# Shaping a nanobody against a HigA2-like helix-turn-helix protein

The surface that this nanobody covers has two main parts: a strand whose backbone is available for hydrogen bonding, and a neighboring helix that mixes nonpolar, polar and charged side chains. It belongs to a HigA2-like helix-turn-helix domain-containing protein, of which the sequence here may be one domain.

Target sequence: MQNLQLSYPIIVELGDVKDTKLKLIKVIAQLISKKYTTQKKAANALKRDQPKVSQINRSKIEGFSLEYLLNLLIVLGQDINVRIKHNSKPA

Starting nanobody: EVQLVESGGGLVQAGGSLRLFCAASGFTVDLLTTAWLRQAPGKRREWVAYISSDGRINYADSVRDRFTISRDNAKNTVSLQMNSLKPEDTAIYFCAAAIIIGATDLSPISDYHHWGQGTQVTVSS

A model of the two together, with the target as the first chain:
């Protein structure tokens, strides 16, 4: 059980930074809600203040850098694969 | 953990229709890239259709005008409407998912680590 929980990485295909942050924050909110029963417990375990956890749960991206969100995933125990794909469309 | 359960498979005559459902738990389907794949007897598993977390949709050429993938966030399901079925559509159909953030084309099958058990679709002549 323990070693298999979310054993597969979250894949981040970098593109528009705003869209990326929006999706990361929604994934983080869902992971937090599954692991912790209250926002206070989440804040204590993640060593973040409770207003930051509340902003995450409401998908408020202002005040969160991409680095902050990726680090939070790491603290939540997630492997992350970041990919940069060649744009094969043009010309 | 993400868990997927397929349903809706069965026996249908050529030209008929069938609707498959993939019920997800563990994450909401709007945070998942979800795909349908199929495996006919003696053949390799092939992709059929996908819907990305941001709603991008694509189909294999062999099914493009006949199959429709859709997502129901309220029921946390992804479905595959299959119309104008042919005997060559006979296969076990699998639902698969991955957490992939960002705009993307079809991801390699190796990215999909969450799989249903499969549901049999049989199309008779």
């Amino acid at each position: 059980m323990q070693n298999l929980q979310l054993s597969y990485p979250i894949i981040v295909e970098l593109g528009d930074v705003k869209d990326t942050k929006l999706k990361l924050i929604k994934v983080i909110a869902q992971l937090i809600s599954k692991k912790y029963t209250t926002q206070k417990k989440a804040a204590n375990a993640l060593k973040r203040d409770q207003p930051k956890v509340s902003q995450i749960n409401r998908s408020k991206i202002e005040g969160f850098s991409l680095e902050y969100l990726l680090n939070l995933l790491i603290v939540l125990g997630q492997d992350i694969n970041v990919r940069i794909k060649h744009n094969s469309k043009p010309a | 953990e993400v868990q997927l359960v397929e349903s809706g498979g069965g026996l249908v005559q050529a030209g008929g229709s069938l609707r498959l459902f993939c019920a997800a738990s563990g994450f909401t389907v709007d945070l998942l890239t979800t795909a349908w794949l199929r495996q006919a007897p003696g053949k390799r598993r092939e992709w059929v259709a996908y819907i990305s977390s941001d709603g991008r949709i694509n189909y294999a050429d062999s099914v493009r005008d006949r199959f429709t993938i859709s997502r129901d966030n309220a029921k946390n399901t992804v479905s595959l409407q299959m119309n104008s079925l042919k005997p060559e559509d006979t296969a076990i159909y699998f639902c698969a998912a991955a957490i992939i953030i960002g705009a993307t084309d079809l991801s390699p099958i190796s990215d999909y680590h969450h799989w249903g058990q499969g549901t049999q679709v049989t199309v008779s002549s």

Numbering is sequential along each chain and follows no antibody scheme. At the start, binder I99 and I101 in CDR3 pair their backbones with the target strand at I11 and E13. In CDR1, binder F27, T28 and L31 lie against the target helix around Q30. Binder H113 and H114 rest on target Y8, and binder D111 forms a salt bridge with target R83.

Each step swaps one or two binder residues and is compared with the reference, the best design so far. All structures and outcomes here are computed predictions, not laboratory measurements.

## 1. Positions 100 and 101

When I to M at position 100 and I to W at position 101 are introduced, the predicted complex is weaker. In the reference, binder I100 lies against target I11 and E13, while I101 reaches among target V12, T20, K23, L24 and V27. The variant cannot be placed reliably. Tryptophan may be too bulky for that space, but the two swaps cannot be judged separately.

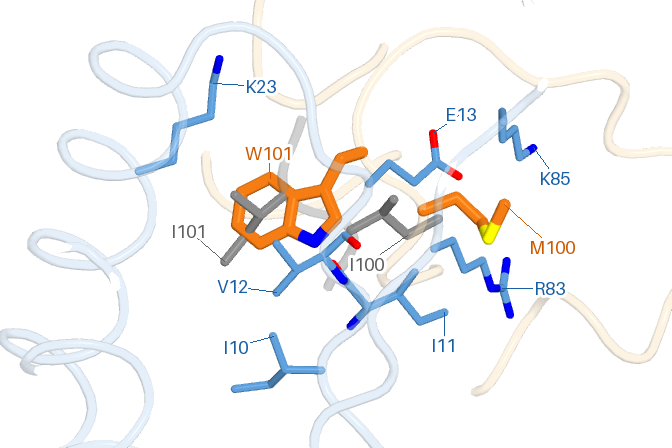
I to M at position 100 and I to W at position 101, laid onto the reference pose near target I11, E13 and K23, with old side chains gray, new ones orange and target residues blue. Throughout, dashed lines are the polar contacts of just the one model drawn; only those that persist from model to model count as bonds in the text.

## 2. Position 101

The swap of I to M at position 101 reduces predicted affinity for the target. Again there is no dependable pose, but this time position 101 alone is responsible. Methionine is also nonpolar, so the space between the target's strand and helix probably prefers the compact, branched shape of isoleucine to a long, flexible chain.

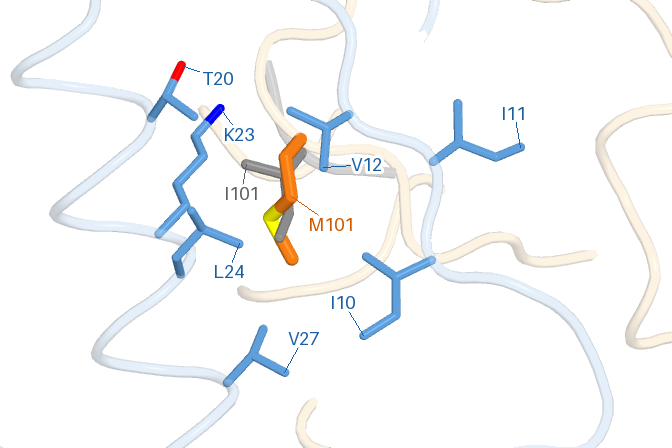
I to M at position 101, among target V12, T20, K23, L24 and V27.

## 3. Position 108

The variant with P to N at position 108 is predicted to engage the target more strongly than the reference does. Neither residue makes lasting contact with the target. Elsewhere, binder A103 now packs against target E13, the T104 backbone hydrogen bonds to E13, and I100 loses its contact there. Binder D54 also meets target K23.

Removing proline's backbone constraint may let CDR3 settle differently. This variant becomes the reference.

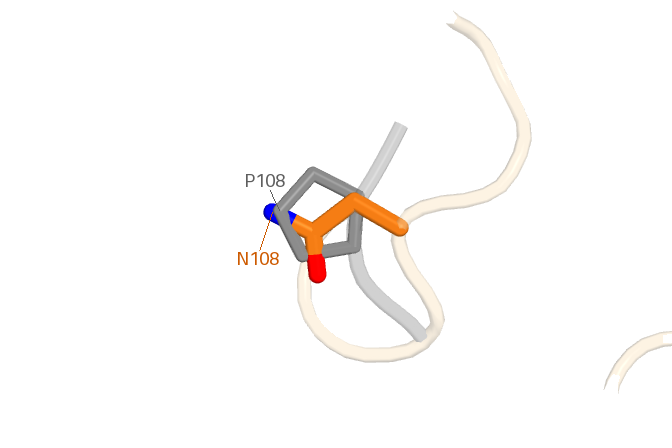
P to N at position 108, with no target residue close enough to be drawn.

## 4. Positions 28 and 102

After T to V at position 28 and G to L at position 102, predicted affinity is greatly reduced. In the reference, binder T28 rests on target Q30 and G102 just grazes target E13. The variant has no trustworthy placement. Valine removes a hydroxyl and leucine adds bulk where there is no side chain, and either could matter.

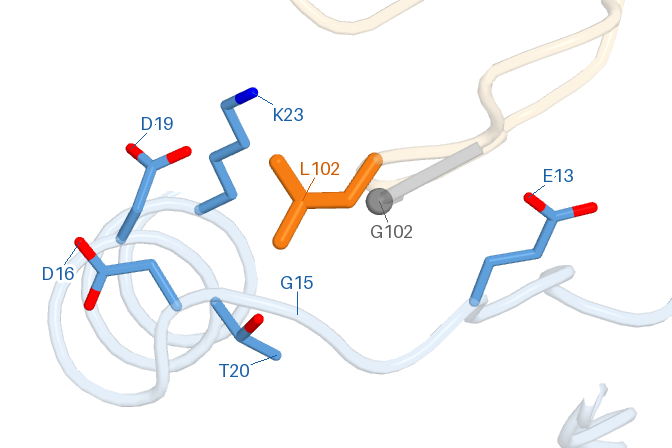
G to L at position 102, near target E13, D19, T20 and K23.

## 5. Position 113

What is modeled here is H to F at position 113, and it appears to enhance binding. In the reference, this CDR3 histidine touches target Y8 and P9 and hydrogen bonds to the P9 backbone. Phenylalanine gives up that bond, keeps the packing and extends it to target I11.

The patch is largely nonpolar, so covering it with a hydrophobic ring seems worth more than the hydrogen bond. F113 joins N108 in the reference.

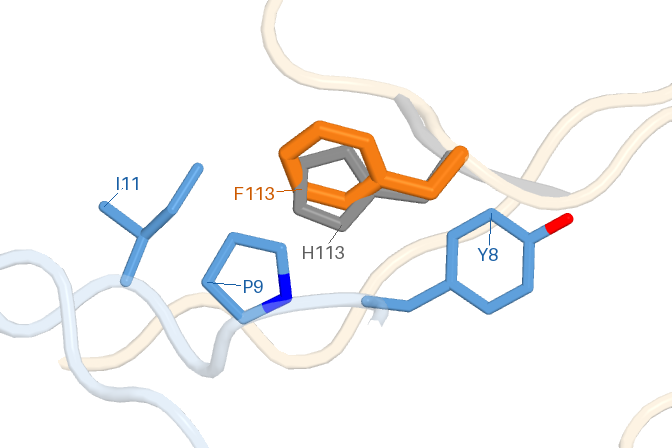
H to F at position 113, beside target Y8, P9 and I11.

## 6. Positions 101 and 113

My read on I to V at position 101 with F to H at position 113: probably a large loss in predicted affinity. Valine keeps the backbone pairing and the same target neighbors that isoleucine has in this reference, T20, K23 and L24. Histidine holds on to target Y8 but loses P9 and I11. Undoing step 5 plausibly explains some of the loss, and the smaller valine may also fill its site less well.

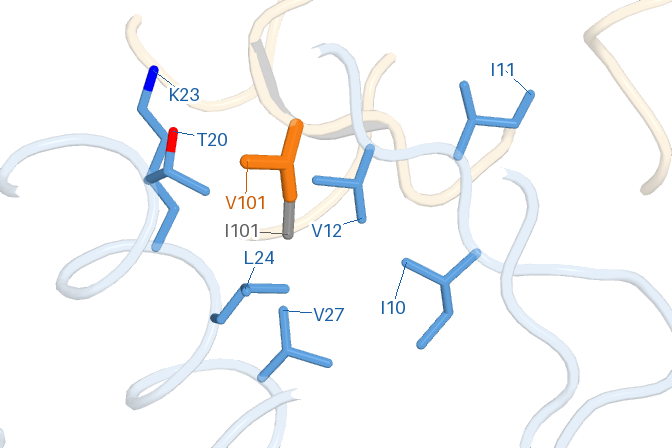
I to V at position 101, near target I11, T20, K23 and L24.

## 7. Positions 28 and 52

When T to S at position 28 and S to D at position 52 are introduced, the predicted complex is tighter. Where threonine simply leans on target Q30, serine hydrogen bonds to it through backbone and side chain. Position 52, in CDR2, has no persistent target contact before or after. Nearby, binder D54 stops packing against target K23 and comes close to the like charge of target D19.

The bonds to Q30 are an appealing explanation, but neither swap is tested alone. Both are carried into the reference.

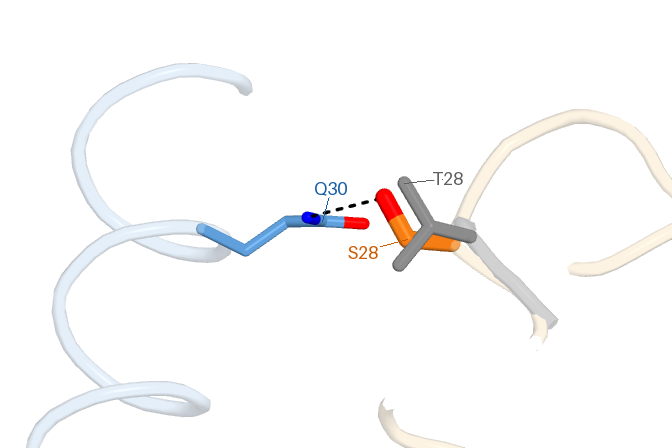
T to S at position 28, beside target Q30.

## 8. Positions 101 and 113

The swaps of I to W at position 101 and F to Y at position 113 sharply reduce predicted affinity. No reliable pose emerges. Tryptophan may crowd target T20, K23 and L24, where isoleucine sits, while tyrosine brings a hydroxyl to the patch of target Y8, P9 and I11. As in step 1, W101 is part of a losing pair, and its own share is unknown.

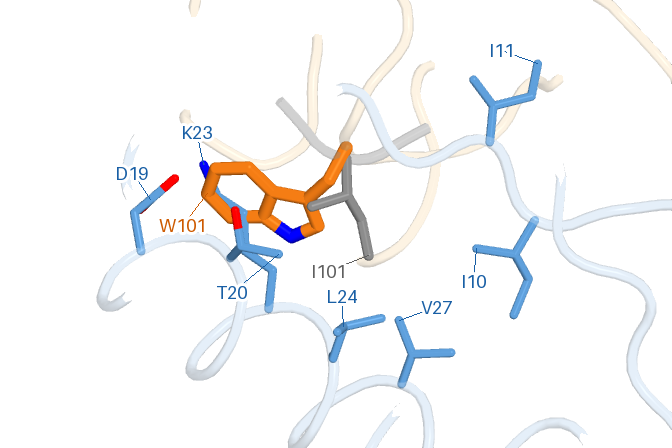
I to W at position 101, laid onto the reference pose near target T20, K23, L24 and V27.

## 9. Positions 28 and 102

The variant with S to L at position 28 and G to N at position 102 is predicted to engage the target less strongly than the reference does. Leucine trades the hydrogen bonds to target Q30 for plain packing. Asparagine packs against target E13 and bonds to its backbone, as well as to target T20 and K23. Next door, binder I101 leaves target T20 and picks up V12.

New hydrogen bonds do not guarantee a gain. Their benefit may be outweighed here by the loss at Q30 or by the cost of replacing glycine.

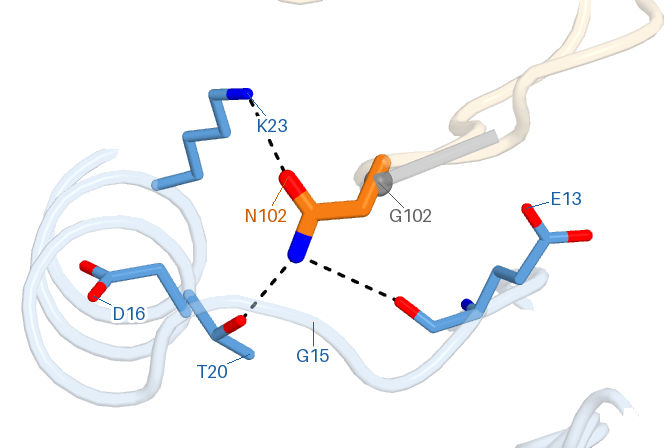
G to N at position 102, near target E13, T20 and K23.

## 10. Position 27

After F to R at position 27, computed affinity is much reduced. Phenylalanine lies on the target helix at Q30 and L31. Arginine abandons that packing and hydrogen bonds to target Q78, and binder S28 loses its bonds to target Q30. A new contact between binder L31 and target V27 does not compensate. The ring probably both covers the helix and holds its neighbor in place.

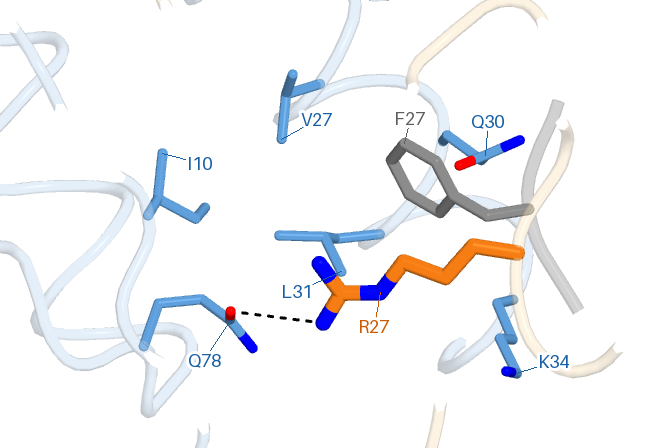
F to R at position 27, with target Q30, L31, K34 and Q78.

## 11. Position 53

The modeled swap is S to T at position 53, and it appears to leave binding about the same. Either side chain only brushes target K23 from CDR2, so the added methyl group seems to have little to act on. The reference keeps serine.

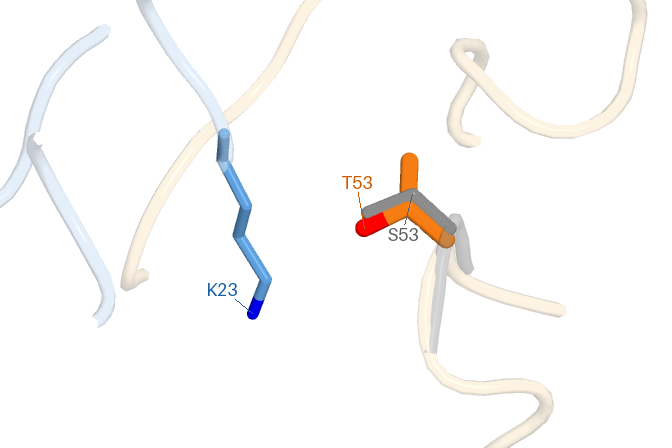
S to T at position 53, beside target K23.

## 12. Position 107

My read on S to T at position 107: probably no real difference in predicted affinity. This CDR3 position makes no sustained target contact with either residue, and the chemical change is small. The reference stays as it is.

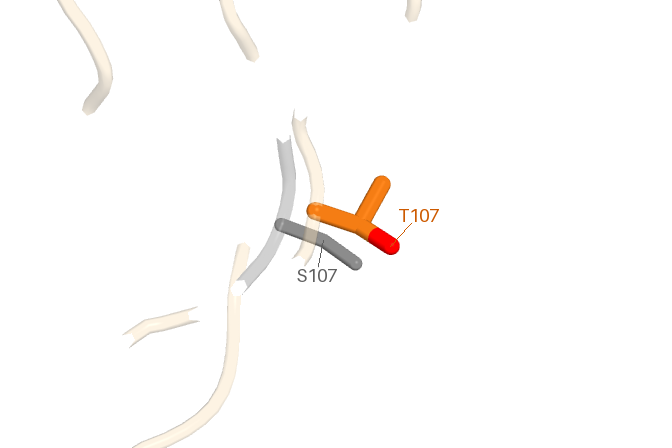
S to T at position 107, with no target residue near enough to appear.

## 13. Positions 27 and 100

When F to Y at position 27 and I to M at position 100 are introduced, the predicted complex is far weaker. In the reference, binder F27 covers target Q30 and L31, and I100 covers target I11. The variant cannot be positioned with confidence, so no new contacts explain the loss. A hydroxyl near the helix or the loss of a strand-favoring branched residue could each be costly.

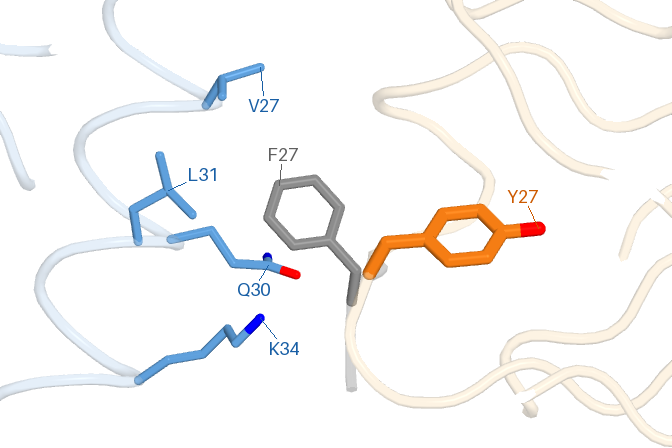
F to Y at position 27, laid onto the reference pose near target V27, Q30, L31 and K34.

## 14. Position 113

The swap of F to K at position 113 greatly reduces predicted affinity. Lysine still reaches target Y8 but no longer P9 or I11. A flexible, charged chain appears to be a poor cover for this nonpolar patch, in agreement with the preference for phenylalanine over histidine in step 5.

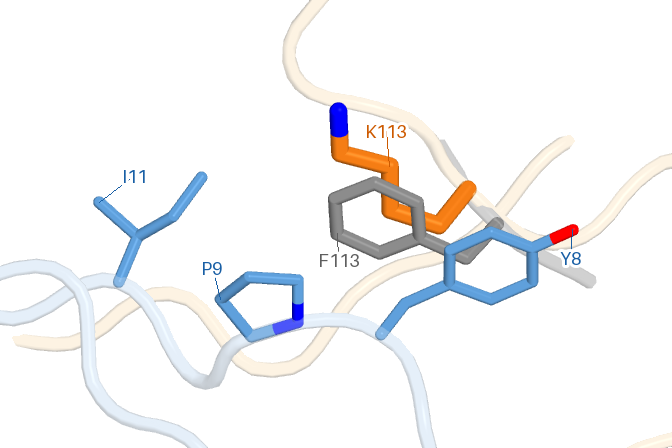
F to K at position 113, beside target Y8, P9 and I11.

## 15. Position 101

The variant with I to L at position 101 is predicted to engage the target far less strongly than the reference does. Leucine preserves the backbone pairing and the packing against target K23 and L24, while exchanging target T20 for V27. That modest shift hardly accounts for so large a loss. Since the two residues are isomers, the likely issue is shape, perhaps isoleucine's branch next to the backbone.

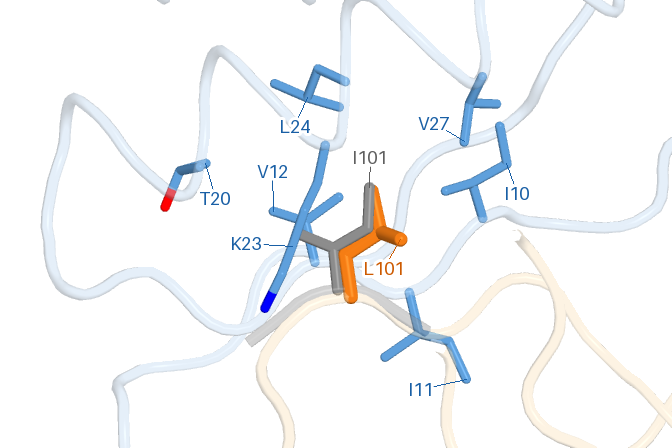
I to L at position 101, among target T20, K23, L24 and V27.

## 16. Position 101

After I to F at position 101, predicted affinity falls steeply. The backbone pairing survives, and the ring keeps target K23 and L24, gains I10 and V27, and loses T20. In CDR1, binder F27 comes off target L31, while binder L31 meets target V27. The larger side chain may fit only by shifting how the nanobody sits on the helix.

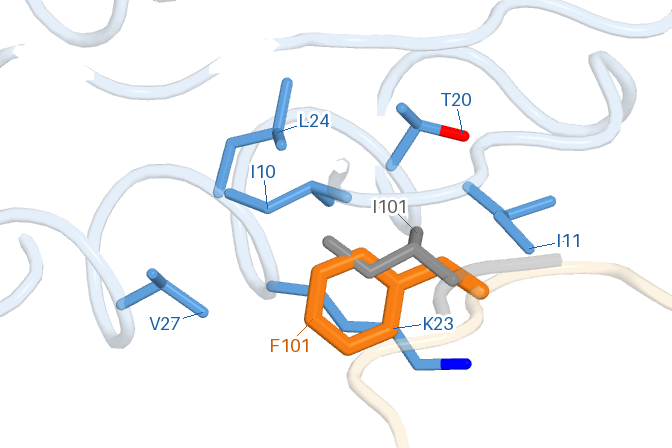
I to F at position 101, among target I10, T20, K23, L24 and V27.

## 17. Position 102

What is modeled here is G to V at position 102, and it appears to impair binding severely. Glycine only skims target E13, yet the valine variant has no reliable pose. This step isolates the position, as steps 4 and 9 do not. Glycine may allow a backbone conformation or a close approach that valine, leucine and asparagine all hinder.

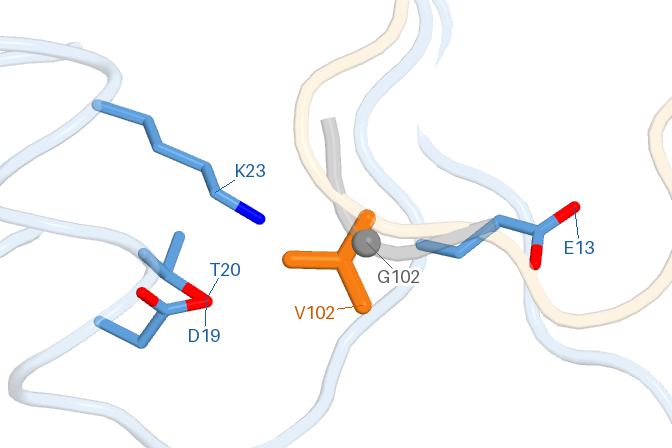
G to V at position 102, near target E13, D19, T20 and K23.

## 18. Positions 27 and 99

My read on F to L at position 27 with I to D at position 99: probably a large loss in predicted affinity. In the reference, binder I99 sits against target I10 and V27, a nonpolar setting where a charge should be costly. Leucine also removes the ring that lies on target Q30 and L31. With two swaps and no dependable pose, the cause remains open.

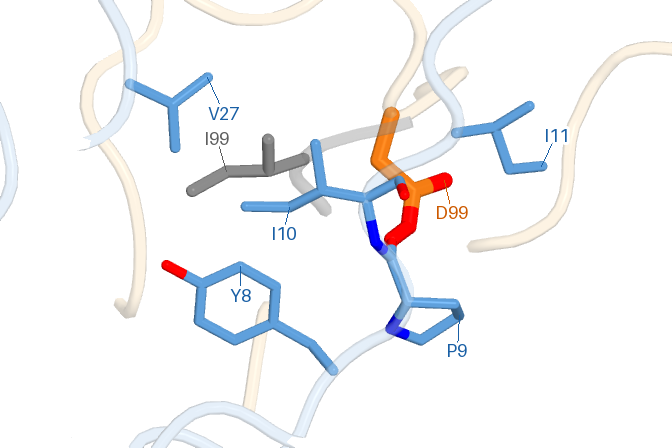
I to D at position 99, near target I10, I11 and V27.

## 19. Positions 28 and 99

When S to D at position 28 and I to F at position 99 are introduced, the predicted complex is much weaker. Aspartate keeps the hydrogen bonds to target Q30 and adds packing there. Phenylalanine keeps the contacts with target I10 and V27 and the backbone bond to I11. The contacts do not explain this result, though crowding at 99 or the new charge at 28 might.

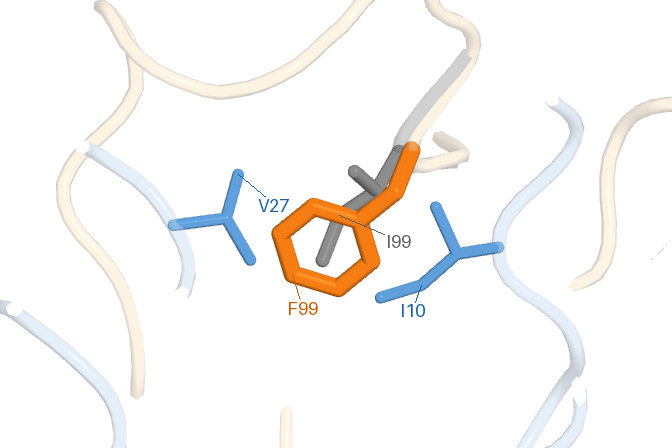
I to F at position 99, beside target I10 and V27.

## The resulting design

The best design is the reference established in step 7. It carries T to S at position 28, S to D at position 52, P to N at position 108 and H to F at position 113. It is predicted to bind far better than the starting nanobody, with moderate confidence in the modeled interface.

Final sequence: EVQLVESGGGLVQAGGSLRLFCAASGFSVDLLTTAWLRQAPGKRREWVAYIDSDGRINYADSVRDRFTISRDNAKNTVSLQMNSLKPEDTAIYFCAAAIIIGATDLSNISDYFHWGQGTQVTVSS

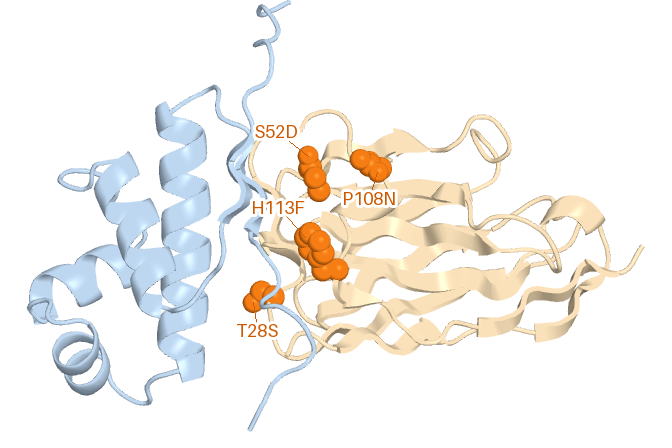
The whole final complex, with the target pale blue, the binder pale orange and the side chains that differ from the start as orange spheres.

## What this target wants from a binder

The predictions favor a CDR3 that pairs its backbone with target I11 and E13 and sets compact nonpolar side chains between strand and helix. Binder position 101 does best with isoleucine, since methionine, leucine and phenylalanine each lose on their own. Glycine is favored at 102. Isoleucine is also the safer choice at 99 and 100, although alternatives there appear only in paired swaps.

Two aromatic residues flank this core. Phenylalanine at binder position 113 covers target Y8, P9 and I11, and phenylalanine at 27 covers target Q30 and L31. Serine at 28 hydrogen bonds to target Q30, though its benefit cannot be separated from that of D52. Around the edges, the final model has salt bridges from binder D111 to target R83 and from binder D54 to target K23, neither tested directly. Away from the contacts, asparagine is favored over proline at 108, while serine and threonine do about equally well at 53 and 107.

The predictions argue against putting a positively charged chain in place of either aromatic ring, adding a side chain at 102, or reshaping 101, even with a swap as conservative as isoleucine to leucine.